# Reshaping a minibinder for a minor tail protein

The surface covered by this binder lies on a minor tail protein from the Burkholderia cepacia complex, and it has two parts. One is an exposed strand edge beside a largely hydrophobic helix face. The other is a patch of helices and loops that mixes charged and aromatic side chains.

Target sequence: MTLKTSGLDFKRFYNDSKFWHEDTYNDDVLLHVDGRVLSPDADPSGVKDNAVVEIRSGWVDNIPADVAGGADGMSLKNYFLHWQKQQSTATLVVECPREYLEAVIAAVTATGGKVQGSGQ

Starting binder, 73 residues: GVIRIRMQNPNGIVVPGVAEIAPGASPAEVQQAAVDLIRRLMAELNRLNPLALDEQIRRAREEGRSPAYERHR

The predicted pose of the binder on its target:
């Protein structure tokens, strides 16, 4: 399945230093921008924010250990999807009386959240 | 009692909130108050995000390119 996204989101992904360390690199990248092939020599920063970017192929290696589930490499399409999911994730810190804890955990779950490392 | 929540997105925007729980509230009432608080904070976080988005666009333009893309030979 071909992935389409905005030029804005693609540029944010490409410039997110959490996802791109000095030794992280991509290979065999083919992008279409507004239906036209982007030259492999082109700088993606020149893509308009409202352009439609299509990831046709690509692979990413030396992925930082703390992103994308610990994988060492994956398709550029899947790597973008991991980044995109992270952008929609919010972190909550909750402080409440102990007697409310069960109800608060239920509320987090009911709103689509996940409780990690349920503390004491 | 009170429920305090701090909600933060990856862009570093933090939205705090408090829900005050009436004495004698049932577990269902506590849960609903927490749901309402979480949803209120999520809406506020989303409202604030557009301004941070413009700043990220400016930063991306200033940084130029990723080393990963320059390996296109």
């Amino acid at each position: 399945m071909t992935l389409k996204t905005s030029g804005l989101d693609f540029k944010r992904f490409y410039n997110d230093s959490k996802f791109w360390h000095e030794d992280t690199y991509n290979d065999d990248v083919l992008l279409h921008v507004d239906g036209r092939v982007l030259s492999p020599d082109a700088d993606p920063s020149g893509v308009k924010d409202n352009a439609v970017v299509e990831i046709r192929s690509g692979w990413v290696d030396n992925i930082p250990a703390d992103v994308a589930g610990g994988a060492d490499g994956m398709s550029l399409k899947n790597y973008f999807l991991h980044w995109q999911k992270q952008q929609s994730t919010a972190t909550l810190v909750v402080e409440c009386p102990r007697e409310y804890l069960e109800a608060v955990i239920a509320a987090v779950t009911a709103t689509g959240g996940k409780v990690q490392g349920s503390g004491q | 009692g009170v429920i305090r929540i701090r909600m933060q997105n990856p862009n570093g925007i933090v939205v705090p909130g408090v829900a005050e729980i009436a004495p004698g509230a049932s577990p269902a009432e506590v849960q609903q108050a927490a749901v309402d608080l979480i949803r209120r904070l999520m809406a506020e976080l989303n409202r604030l995000n557009p301004l941070a988005l413009d700043e990220q666009i400016r930063r991306a333009r200033e940084e130029g390119r990723s080393p990963a893309y320059e390996r296109h030979r």

All structures and binding effects here are computed, and none was measured experimentally. Each mutant is compared with the parent sequence, the best design so far, and its mutations carry forward only where stated.

## 1. R71K

What happens when binder R71, which grazes target Y25 and N26 from the second helix, becomes lysine?

Predicted binding is essentially unchanged. K71 finds no lasting partner, suggesting that the arginine contributes little here.

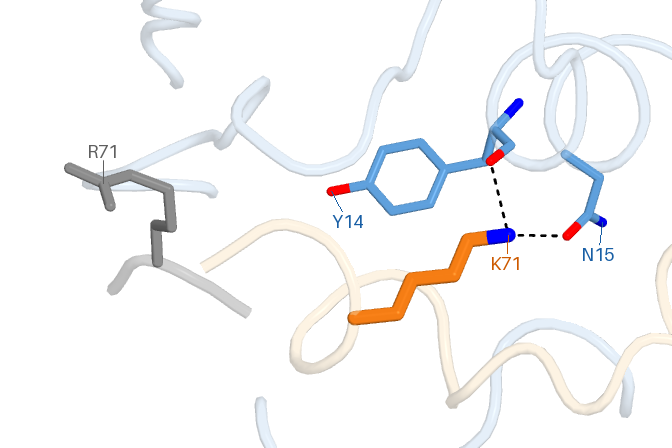
R71K near target Y14 and N15, with the old binder overlaid on the new pose (old side chain gray, new orange, target residues blue). Only one of the repeated predictions is pictured each time, with dashes for its possible hydrogen bonds; only those that persist from model to model count as bonds in the text.

## 2. Q31M

Binder Q31, in the first helix, rests against target A103, A106 and A107. How does methionine fare there?

It leaves predicted binding about the same. M31 covers the same alanines, so a greasier side chain apparently adds little.

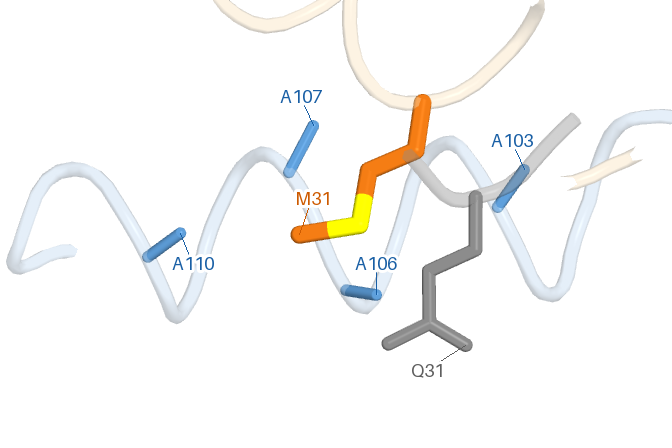
Q31M beside target A103, A106, A107 and A110.

## 3. R65L

Binder loop residue R65 forms a salt bridge with target D43. What does leucine do in its place?

Predicted binding holds steady. L65 makes no stable contact, while binder I57 gains packing against target R12. The bridge may be dispensable, or its loss offset.

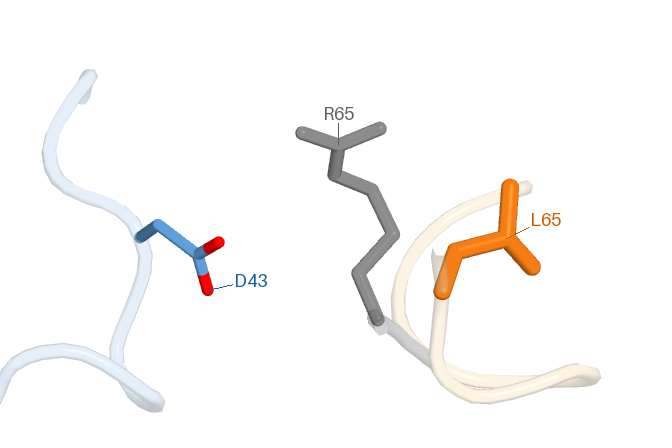
R65L with target D43.

## 4. L45F, G64S and Y69F

In the binder, first-helix L45 brushes target A90, loop residue G64 has no regular partner, and second-helix Y69 lies against target Y14 and P44. What if all three change?

There is no appreciable change in predicted binding, although the pose shifts. F45 settles against A90, while S64 and F69 lack stable contacts. Binder R6 gains packing with target V93, and binder L53 leaves target R12. Gains and losses may cancel.

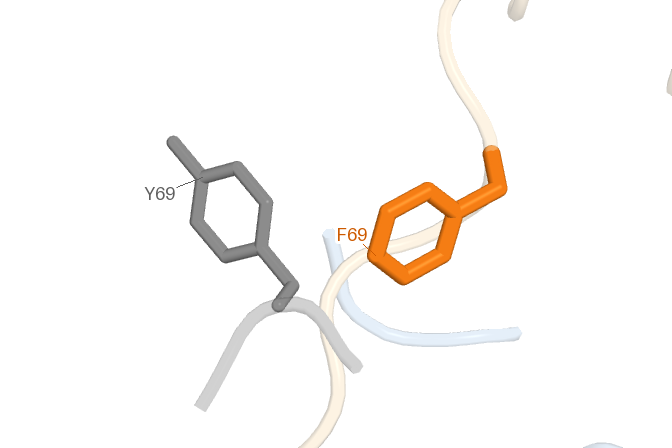
Y69F, with the old binder overlaid on the new pose and no target residue near enough to draw.

## 5. R71T

Does it matter if binder R71, at the fringe of target Y25 and N26, becomes a short, neutral threonine?

Predicted binding stays level. T71 has no lasting contact, and binder A34 loses touch with target V104. Neither length nor charge seems necessary at position 71.

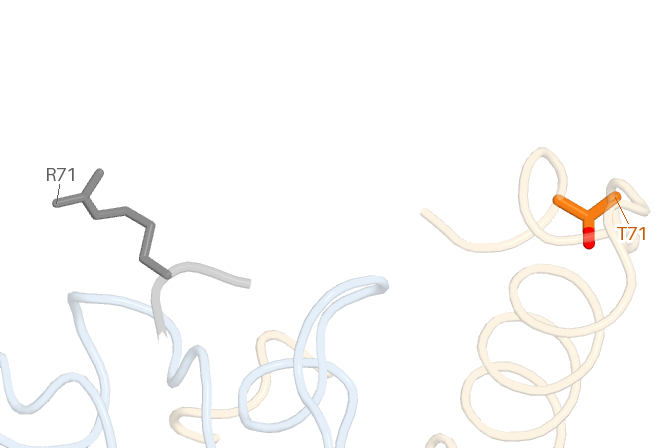
R71T, with the old binder overlaid on the new pose and no target residue in drawing range.

## 6. I3V

Binder I3, on the first strand, nestles against target C96, Y100 and V104. What follows from trimming it to valine?

The mutant matches the parent sequence in predicted binding. V3 keeps those partners, though binder G1 loses its backbone hydrogen bond to Y100. A slightly smaller aliphatic group appears sufficient.

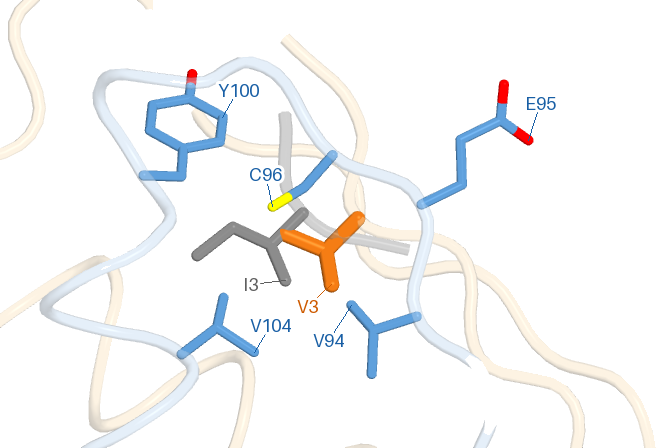
I3V among target V94, C96, Y100 and V104.

## 7. R4F, Q8E and Q31E

Binder strand residues R4 and Q8 pair with the backbone of target E95 and T91, with R4 also leaning on E95. Binder Q31 covers target A103, A106 and A107. How do these mutations act together?

Predicted binding is improved, and this mutant becomes the parent sequence. The new residues keep the old contacts. Elsewhere, binder N11 gains a hydrogen bond to target Q87, and binder L53 meets target W83 and Q87. These additions may explain the gain, but no single mutation can be credited.

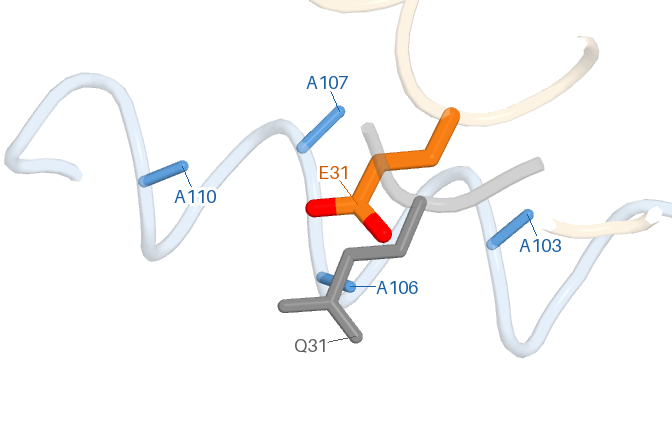
Q31E facing target A103, A106, A107 and A110.

## 8. I3H

What comes of putting histidine at binder I3, against target C96, Y100 and V104?

Predicted binding is sharply reduced. No reliable pose emerges, so new contacts cannot be described. Since valine is tolerated, this hydrophobic site probably suits an aliphatic side chain better than a polar ring.

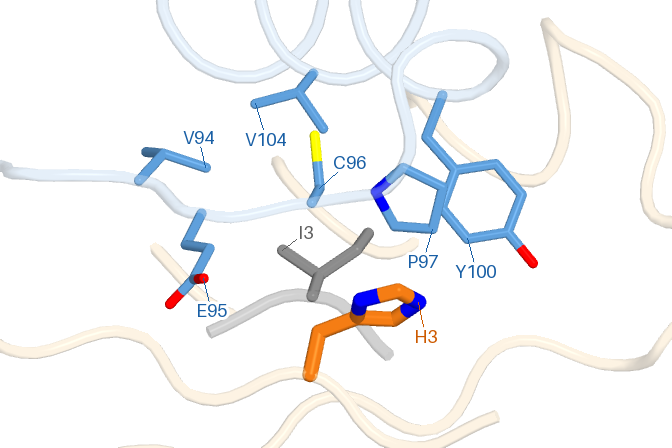
I3H overlaid on the earlier pose, near target C96, P97, Y100 and V104.

## 9. E31Q, V35T and N49D

Along the binder's first helix, E31 covers target A103, A106 and A107, V35 presses on target A107 and T111, and N49 skims target Q87. What does replacing all three do?

The combination reduces predicted binding. Q31 keeps its contacts, T35 hardly reaches its partners, and D49 forms a salt bridge with target R12. Binder L53 trades target W83 and Q87 for K11, and binder N11 loses a hydrogen bond to target K18. Lost packing may outweigh the new bridge, though the mutations cannot be separated.

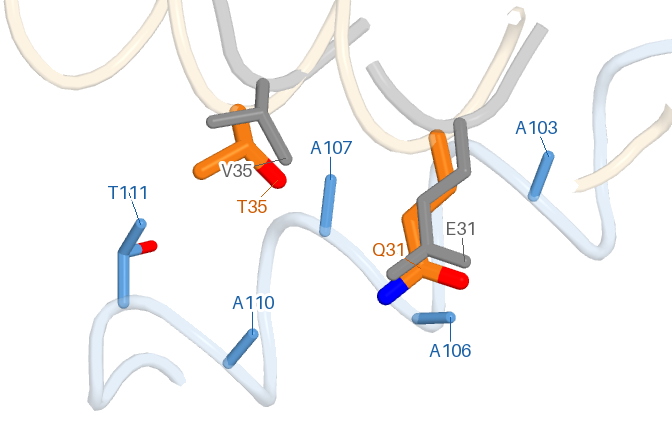
E31Q and V35T opposite target A103, A106, A107 and T111.

## 10. I5V, V30A and A60M

Binder strand residue I5 touches target L92 and V94. In the binder's first helix, V30 meets target Y100 and A103, and A60 grazes target N15. What if the first two shrink and the third grows?

Predicted binding is reduced. V5 retains its partners, A30 loses A103, and M60 still only grazes N15. Binder G1, A34 and L53 also lose contact with target Y100, V104 and W83, respectively. Looser packing overall is a plausible cause.

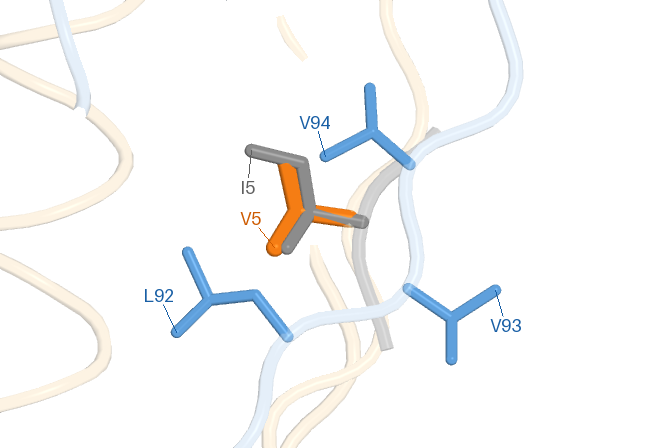
I5V alongside target L92, V93 and V94.

## 11. P50D

Binder P50, in the first helix, lies just within reach of target R12. What is the effect of aspartate?

Predicted binding is greatly improved, and P50D joins the parent sequence. D50 packs against R12 and forms a salt bridge with it. Binder P10 also meets target T89, and binder Q56 hydrogen-bonds to target S17. A carboxylate well placed beside the positive arginine is the likely reason.

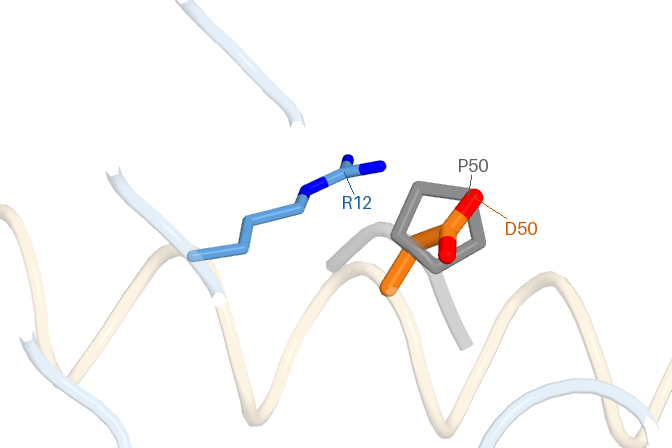
P50D with target R12.

## 12. I5E, E8V and H72F

Binder I5 now rests on target V94, binder E8 pairs with the backbone of target T91, and binder H72, in the second helix, brushes target Y25, N26 and V29. How does this triple mutant compare?

Its predicted binding is much the same. E5 lies against target L92 and V94, V8 keeps the backbone bond, and F72 meets target V29 and P40. Binder I3 and F4 lose packing with target V104 and E95. Glutamate's carbon stem may partly stand in for isoleucine.

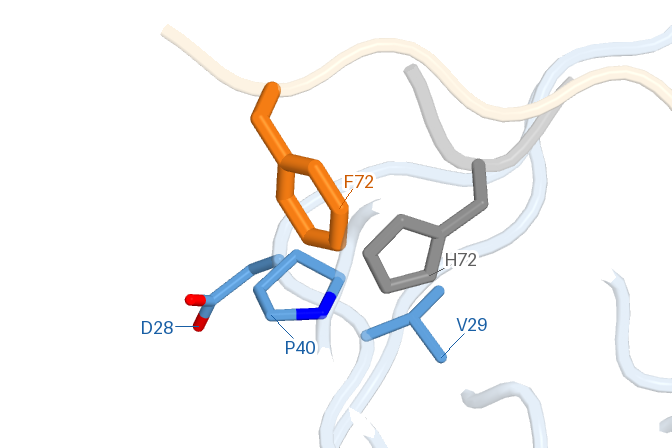
H72F near target D28, V29 and P40, with the old binder overlaid on the new pose.

## 13. L53I

Binder L53, in the first helix, fits against target R12, W83 and Q87. What happens with its isomer, isoleucine?

A large reduction in predicted binding follows. I53 touches target R12 and D16 but leaves W83 and Q87. Hydrogen bonds from binder N11 and S66 to target Q87 and N15 also disappear. Branching nearer the backbone probably gives the wrong shape for this site.

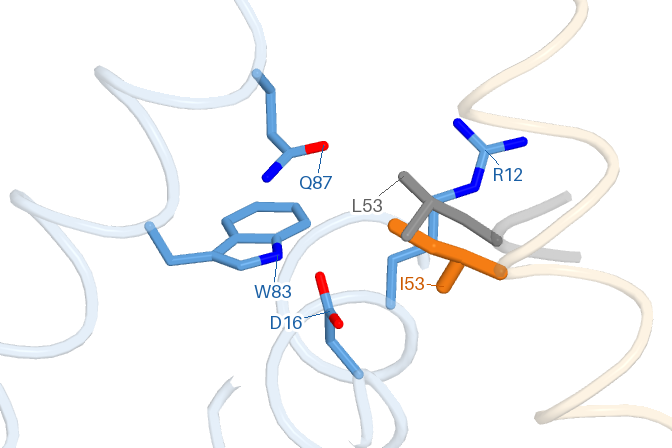
L53I among target R12, D16, W83 and Q87.

## 14. N49Y, D54N and Y69F

Binder N49 hydrogen-bonds to target Q87, and D54, on the same helix, forms a salt bridge with target R12. Binder Y69 bonds to the backbone of target D41 and lies along A42, D43 and P44. What results from mutating all three?

Predicted binding is strongly reduced. Y49 hydrogen-bonds to target D16 and Q87, N54 loses the bridge, and F69 sits against target Y14 and P44 without the D41 bond. Binder N11 loses Q87, and binder L53 loses both Q87 and target W83. The missing charge and disturbed packing are plausible causes, but no mutation is isolated.

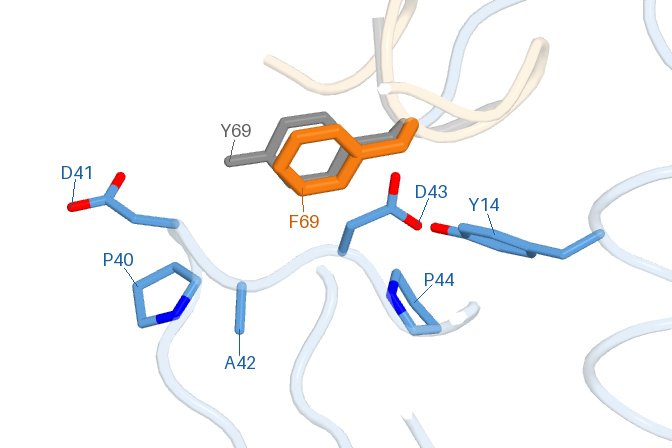
Y69F near target Y14, D41, A42, D43 and P44.

## 15. E8Y

Binder E8 pairs backbone to backbone with target T91. Does tyrosine make a difference?

Predicted binding is about unchanged. Y8 keeps the bond and adds packing against T91, while binder R61 loses a hydrogen bond to target S45. The backbone seems to matter more than the side chain.

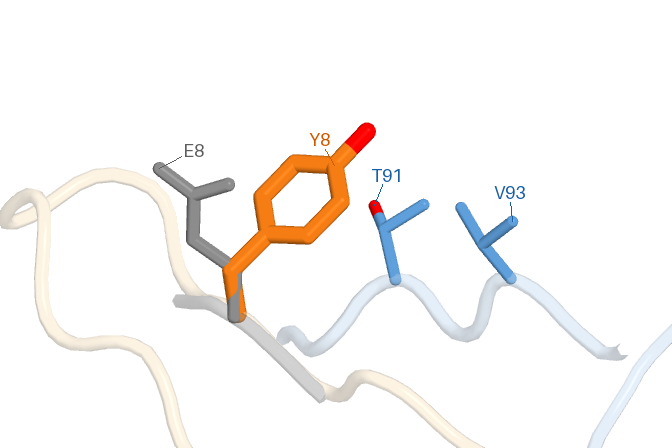
E8Y beside target T91 and V93.

## 16. R6F

Binder strand residue R6 shares a backbone hydrogen bond with target V93. What does phenylalanine bring?

It brings no real change in predicted binding. F6 keeps the bond, which needs no side-chain charge.

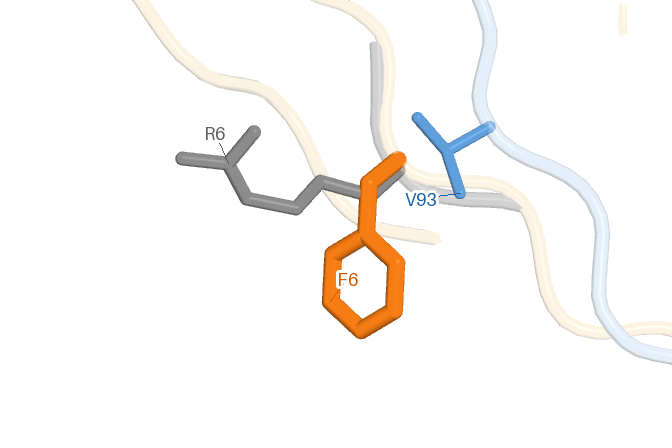
R6F with target V93.

## 17. R6M

How does flexible methionine fare at binder R6, the backbone partner of target V93?

Again, predicted binding is similar. M6 preserves the pairing, suggesting a tolerant position.

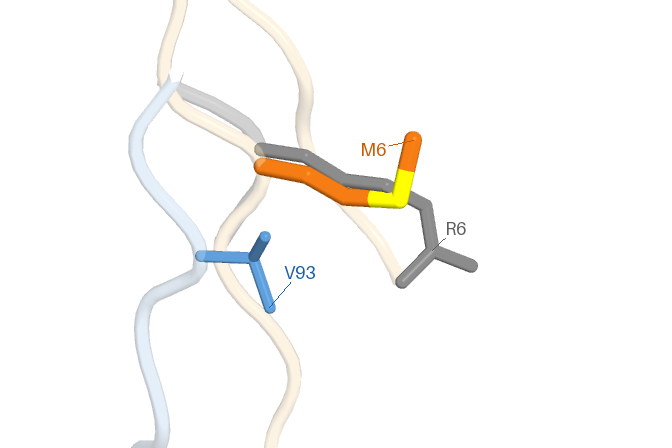
R6M with target V93.

## What does this target want from a binder?

The best design is mutant 11, carrying R4F, Q8E, Q31E and P50D. Its modelled interface is confident, and its predicted binding is greatly improved over the start.

Final sequence: GVIFIRMENPNGIVVPGVAEIAPGASPAEVEQAAVDLIRRLMAELNRLNDLALDEQIRRAREEGRSPAYERHR

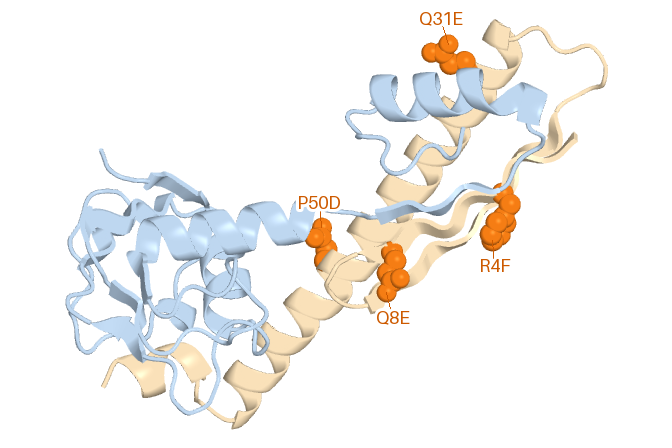
The final complex, with the target pale blue, the binder pale orange and side chains that differ from the start as orange spheres.

The predictions favor a binder strand whose positions 4, 6 and 8 pair with the backbone of target E95, V93 and T91, with considerable freedom of side chain. Beside it, they favor hydrophobic residues at binder positions 3, 30, 35 and 38, covering the target helix from Y100 to T111. Position 3 accepts isoleucine or valine, while 31, 65 and 71 tolerate the replacements tried.

On the other patch, they favor binder aspartates at 50 and probably 54, both facing target R12, and leucine at 53 against target W83 and Q87. They argue against histidine at 3 and isoleucine at 53. Less certainly, since the evidence comes from combined mutations, they discourage shrinking binder V30, making V35 polar, replacing N49 or neutralizing D54.